Student: What chemical problem does this site on a Desulfurococcaceae riboflavin kinase pose for a nanobody?

Tutor: Acidic side chains lie beside an aromatic surface, so a binder must cover greasy rings without stranding charges away from water. All structures and outcomes here are computed predictions, untested by experiment.

Student: The target sequence is: MYLVLRGEVVEGFGVGAKYVTMPSYNILLTELLDGVPYPGTLNIRINSTYEELVKNCTPSNIKSIVVGGEERGGFYYWFGEILGKENLWVLVTRPHLSKHEPDIIEVLAEENLREKLSLRNGSEITLKIYCGELTSSRK

The starting nanobody, numbered sequentially rather than by an antibody scheme, is: QVQLVESGGGLVQAEGSLRLSCLVSGDTFDSMRLGWYRQAPGKQREFVARIYNDESKKYADSVRGRFTISKDNSKKTLYLQMGSLQPEDTAVYYCRLTYYEIYWGQGTQVTVSS

In silico complex, binder last:
């Protein structure tokens, strides 16, 4: 099962690079992407909230991550693609402790998505995200 | 349900060639991100090759120029063509795919003799 979302590129708080480069986050994100993430996230405003997205498309959920011996917040994530002339594989995330408004999600990839896709604030993108099943085994 | 079946492994002499296959059953092969990993005895599993939906490809440095990843959407099959094989390529080779979660095959043994 998947959902197709339209969203608008927006300016973030500039903290995405910090999270992506923290060692414990970087290791986990590298494993999920199957490649080293570009140090930054693309912030997308959607037409709903992340809570509604979670209800309609079950994410994977990392409850917490240990960094330097201290427990830190985790995140919801979905595997997905940015749809276009060429579809680009991405990881869509919503950190549990995010300070963004509820209609913001963060997209990350191995490449700088703004440069690869010539995006600027206000650009529209289309995302395909893959949904989990309530009874699915992850192993 | 997604299931993976690797095949094509075996014993081969150095400088020889093998072609590995990974047959994928499940919903949408075209929407899956696909790759190969390997694990030699006593070592951690390592990345070998990956193919993206736009059919661009990435290789580990140790196999670049010798291995080619490809897929056939009509047969729902991922391939790894391995050439110029060396004893250091001896490992169990796994296919990996990602859809809404990550799936691994059971692996196929490749043994390269001197």

Is the interaction likely to be reinforced by R50V in CDR2 together with Y100H in CDR3?

Tutor: Yes, likely reinforced, and this becomes the working design. Binder R50 forms salt bridges with target D34 and E110, whereas valine only grazes D34. Binder R33 now pairs with D34, perhaps making up for that loss. At binder position 100, histidine keeps tyrosine's packing on target C131 and G132, gives up Y130 and gains a backbone hydrogen bond to S60. Neither replacement can be credited alone.

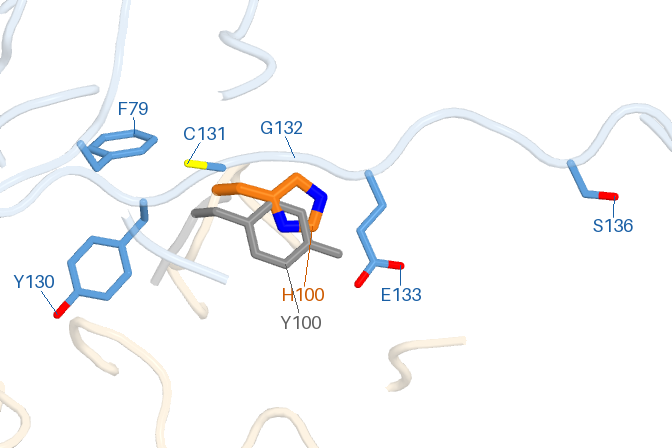
Y100H is shown near target F79, Y130, C131 and G132, with the old side chain gray, the new one orange and target residues blue. Each close-up shows one of several predicted models, with close polar atoms joined by dashes; only those that persist from model to model count as bonds in the text.

Student: Is M32I in CDR1, with V50G, predicted to improve on the working design?

Tutor: No, it is a step backward, and the model cannot place the variant reliably. Binder M32 has no steady target contact and V50 only brushes target D34, so the contacts do not explain the decline.

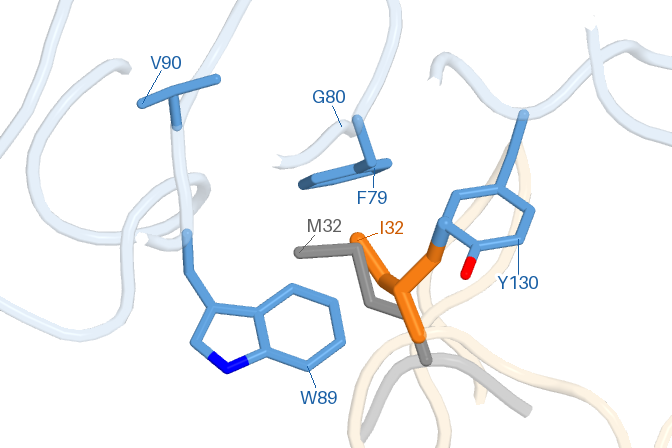
M32I is shown with target F79, W89 and Y130.

Student: Is predicted binding lost with R33M in CDR1 and K58Y in CDR2?

Tutor: Yes, it declines sharply, and the placement becomes uncertain. Binder R33 pairs with target D34 and hydrogen-bonds to the target's L32 backbone, while binder K58 pairs with target E110. Both replacements remove positive charge, which probably leaves these acids poorly compensated.

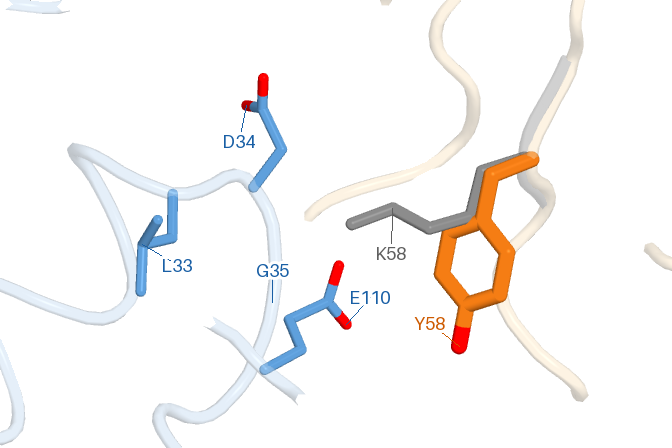
K58Y, laid onto the earlier design's pose, is shown with target L33, D34, G35 and E110.

Student: Does R33Y, with Y52T in CDR2, reduce the computed affinity?

Tutor: Yes, greatly, and no dependable pose emerges. Tyrosine cannot reproduce binder R33's salt bridge to target D34, and threonine lacks the ring that binder Y52 rests against target W89. Either loss could matter.

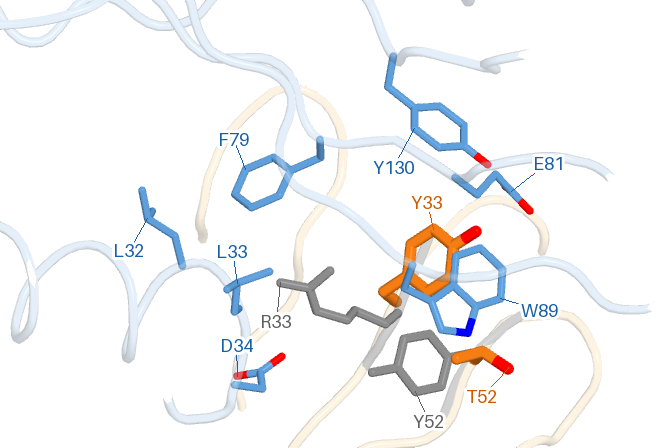
R33Y and Y52T, laid onto the earlier design's pose, are shown with target L32, D34 and W89.

Student: Would the predictions prefer D54G, in CDR2, over the working design?

Tutor: No, the working design is expected to bind better, and the variant's position is unclear. Binder D54 makes no lasting target contact here, so no lost interaction accounts for this. Glycine might loosen the loop, but that is a guess.

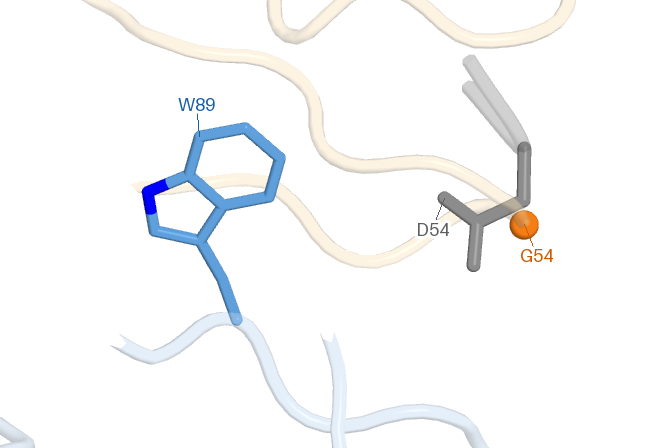
D54G is shown with target W89.

Student: With Y52R and, in CDR3, E101I, is the nanobody predicted to bind more or less avidly?

Tutor: Less avidly, with no trustworthy pose. Binder Y52 lies against target W89, while binder E101 only skims target S60 and F79. Arginine may cover the tryptophan less well than tyrosine does, though the second replacement clouds that reading.

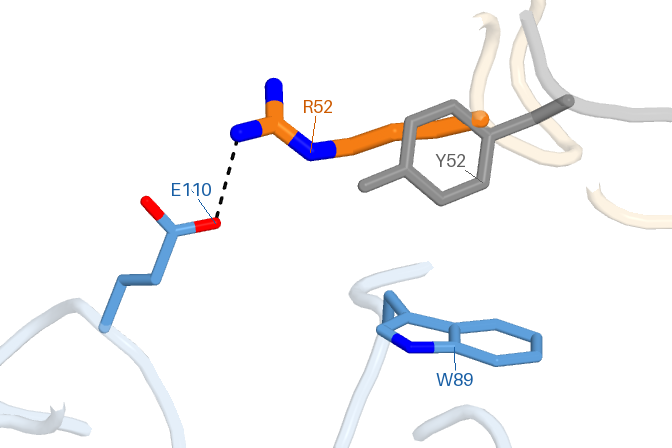
Y52R is shown with target W89 and E110.

Student: Are Y52H and, in CDR3, Y99W likely to reinforce the interaction?

Tutor: No, they likely undermine it, and the docking is uncertain. Histidine offers target W89 a smaller, more polar ring. Binder Y99 rests on target Y130 and hydrogen-bonds to the target's M1 backbone, and tryptophan is bulkier and lacks the hydroxyl. Being aromatic may not be enough at one or both positions.

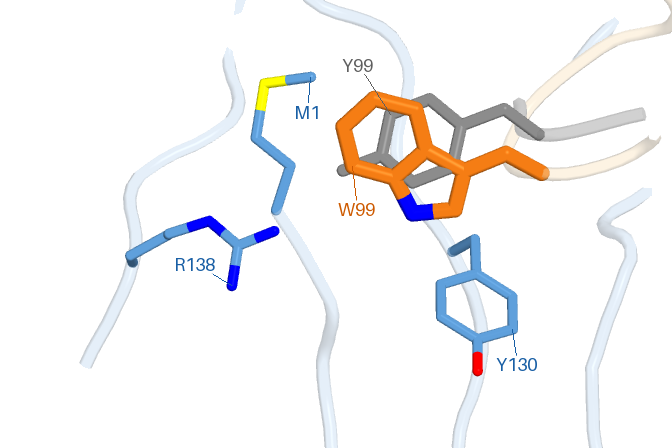
Y99W is shown with target M1, Y130 and R138.

Student: Is the CDR3 pair R96I and T98S a predicted improvement?

Tutor: No, it is a large step backward, without a reliable placement. Binder R96 forms a salt bridge with target D34 and a hydrogen bond to the target's E31 backbone, and isoleucine's side chain can make neither. Serine also drops a methyl group where binder T98 meets target F79. Both the polar and the greasy contacts may suffer.

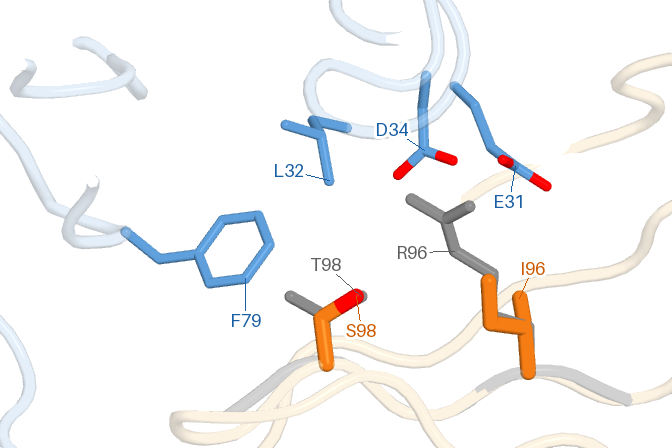
R96I and T98S, laid onto the earlier design's pose, are shown with target E31, L32, D34 and F79.

Student: Is binding lost in the model with R33S and Y52F?

Tutor: Yes, it falls steeply, and the pose is unresolved. Phenylalanine keeps a ring for target W89, but serine is short and cannot supply a charge for target D34. That makes binder position 33 the likelier cause, although the missing tyrosine hydroxyl could contribute.

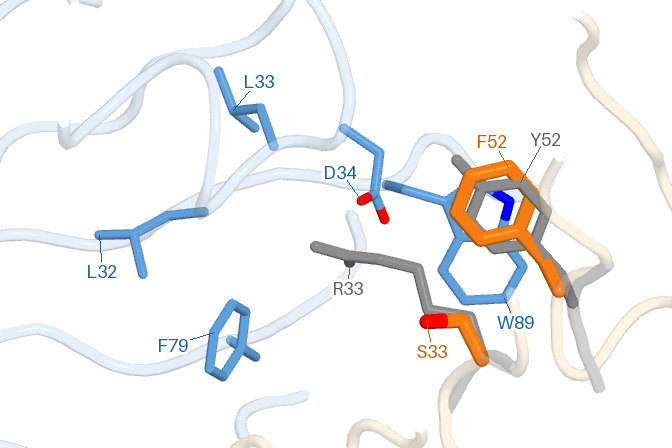
R33S and Y52F, laid onto the earlier design's pose, are shown with target L32, D34 and W89.

Student: Do Y52A and H100M reduce the predicted affinity?

Tutor: Yes, by a lot, leaving no convincing pose. Alanine removes the ring facing target W89. Methionine puts a flexible chain where binder H100 fits against target C131 and G132. Packing plausibly worsens at one or both places.

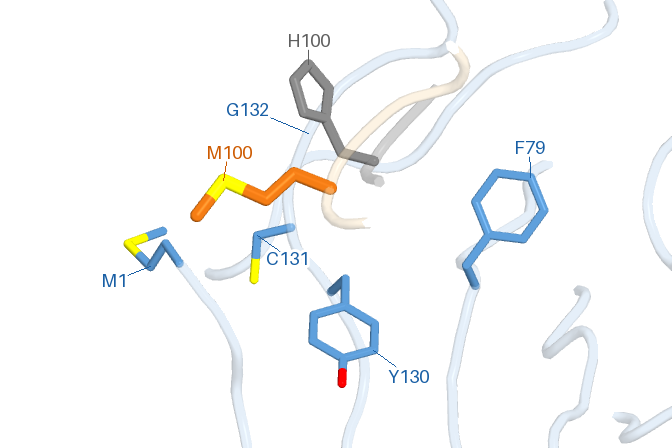
H100M is shown with target F79, Y130, C131 and G132.

Student: Would R33K alone be preferred for engaging the target?

Tutor: Yes, it is predicted to bind better and becomes the working design. Lysine keeps arginine's salt bridge to target D34 and hydrogen bond to the L32 backbone, and also reaches the target's L33 backbone and W89. Binder N53 settles against W89 too, although binder R45 loses a salt bridge to target E31. The compact ammonium group may fit these backbone carbonyls better than arginine's broad tip.

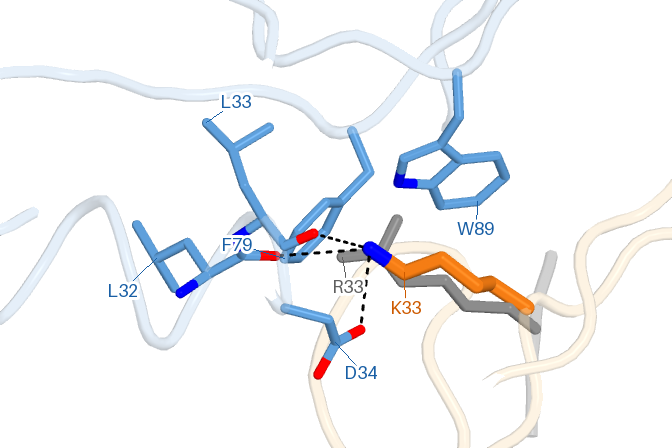
R33K is shown with target L32, L33, D34 and W89.

Student: Is the variant with K33L and E101S expected to bind more or less avidly?

Tutor: Far less avidly, and its position is in doubt. Leucine could still offer a greasy surface to target W89, but not lysine's salt bridge or backbone-directed hydrogen bonds. Since binder E101 hardly meets the target, I suspect the lost lysine.

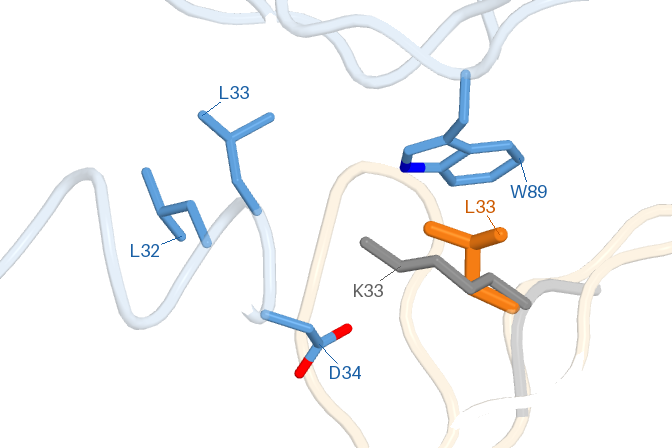
K33L, laid onto the earlier design's pose, is shown with target L32, L33, D34 and W89.

Student: Are Y99M and I102F, both in CDR3, likely to reinforce the interaction?

Tutor: Yes, likely by a wide margin, and both join the working design. Binder I102 contacts target F79, whereas phenylalanine spans target L32 and F79. Methionine gives up binder Y99's hydrogen bond to target M1 and only grazes target F79 and Y130. Elsewhere, binder D30 gains packing on target Y2, while binder N53 and R96 lose hydrogen bonds to target E81 and E31. Fuller hydrophobic coverage may outweigh those losses, but this round cannot separate the replacements.

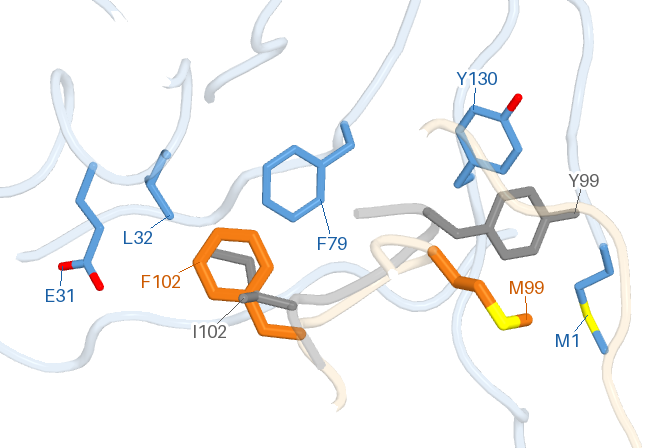
I102F and Y99M are shown with target M1, L32, F79 and Y130.

Student: Is H100Q predicted to be an improvement?

Tutor: No, it is a long step backward. Glutamine still contacts target C131 and G132, but the backbone hydrogen bond to target S60 disappears and the nanobody shifts. Binder D30 leaves target Y2, and binder N53 loses its hydrogen bond to target Y130. Histidine's compact ring may position this loop in a way glutamine cannot.

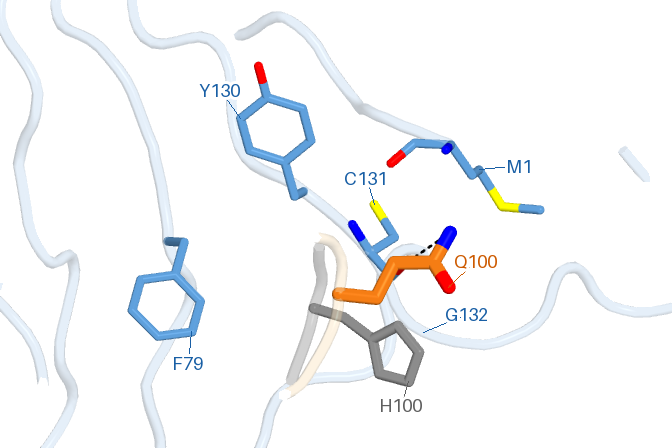
H100Q is shown with target F79, Y130, C131 and G132.

Student: Is predicted binding lost with K33Y?

Tutor: Yes, it drops heavily, with no reliable pose. Binder K33 pairs with target D34 and bonds to the target's L32 backbone, and tyrosine is neutral and bulky. This isolated replacement supports a need for positive charge here, consistent with every uncharged residue tried at this position.

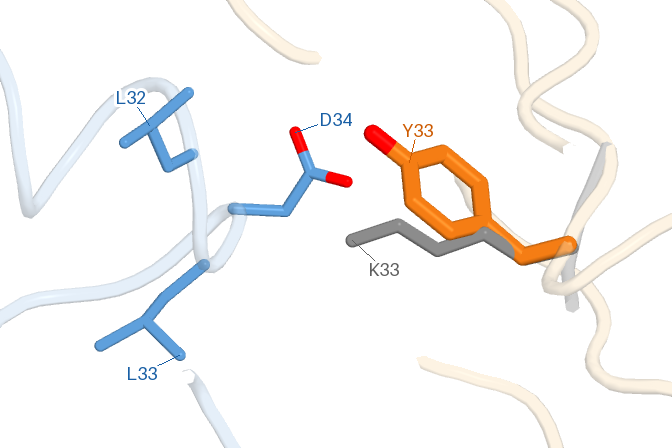
K33Y, laid onto the earlier design's pose, is shown with target L32, L33 and D34.

Student: Which design comes out best overall?

Tutor: The one carrying R33K, R50V, Y99M, Y100H and I102F. It is predicted to bind far better than the start, with moderate confidence in its interface. Its sequence is: QVQLVESGGGLVQAEGSLRLSCLVSGDTFDSMKLGWYRQAPGKQREFVAVIYNDESKKYADSVRGRFTISKDNSKKTLYLQMGSLQPEDTAVYYCRLTMHEFYWGQGTQVTVSS

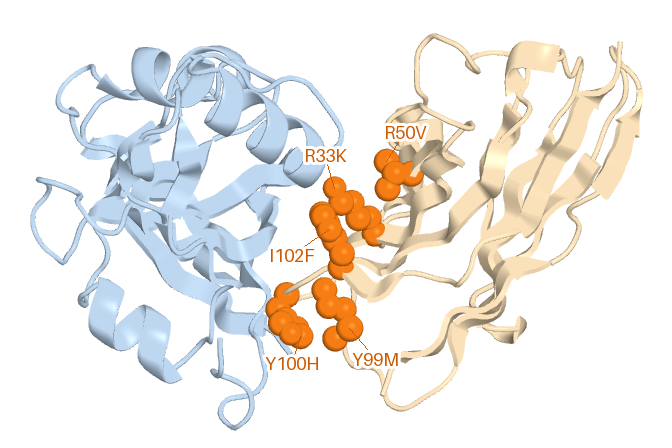
The final complex shows the target in pale blue and the binder in pale orange, with side chains that differ from the start as orange spheres.

Student: What does this target want from a binder?

Tutor: The predictions favor positive charge at the acidic patch. Binder K33 and R96 pair with target D34, supported by framework Y37 and F47, and binder K58 pairs with target E110. Lysine does better than arginine at position 33, yet not every charge is needed, since R50 can go alongside Y100H.

They also favor covering the neighboring hydrophobic surface. Binder F102 lies on target L32 and F79, T98 on F79 and Y52 on W89. Binder M32 and D54, earlier without steady contacts, also meet W89 in this design. Histidine is the favored residue at binder position 100, against target C131 and G132.

Avoid an uncharged residue at binder position 33, glutamine at 100 and glycine at 54. Be wary of replacing binder M32, Y52, K58, R96 or T98, although the evidence there comes only from paired replacements.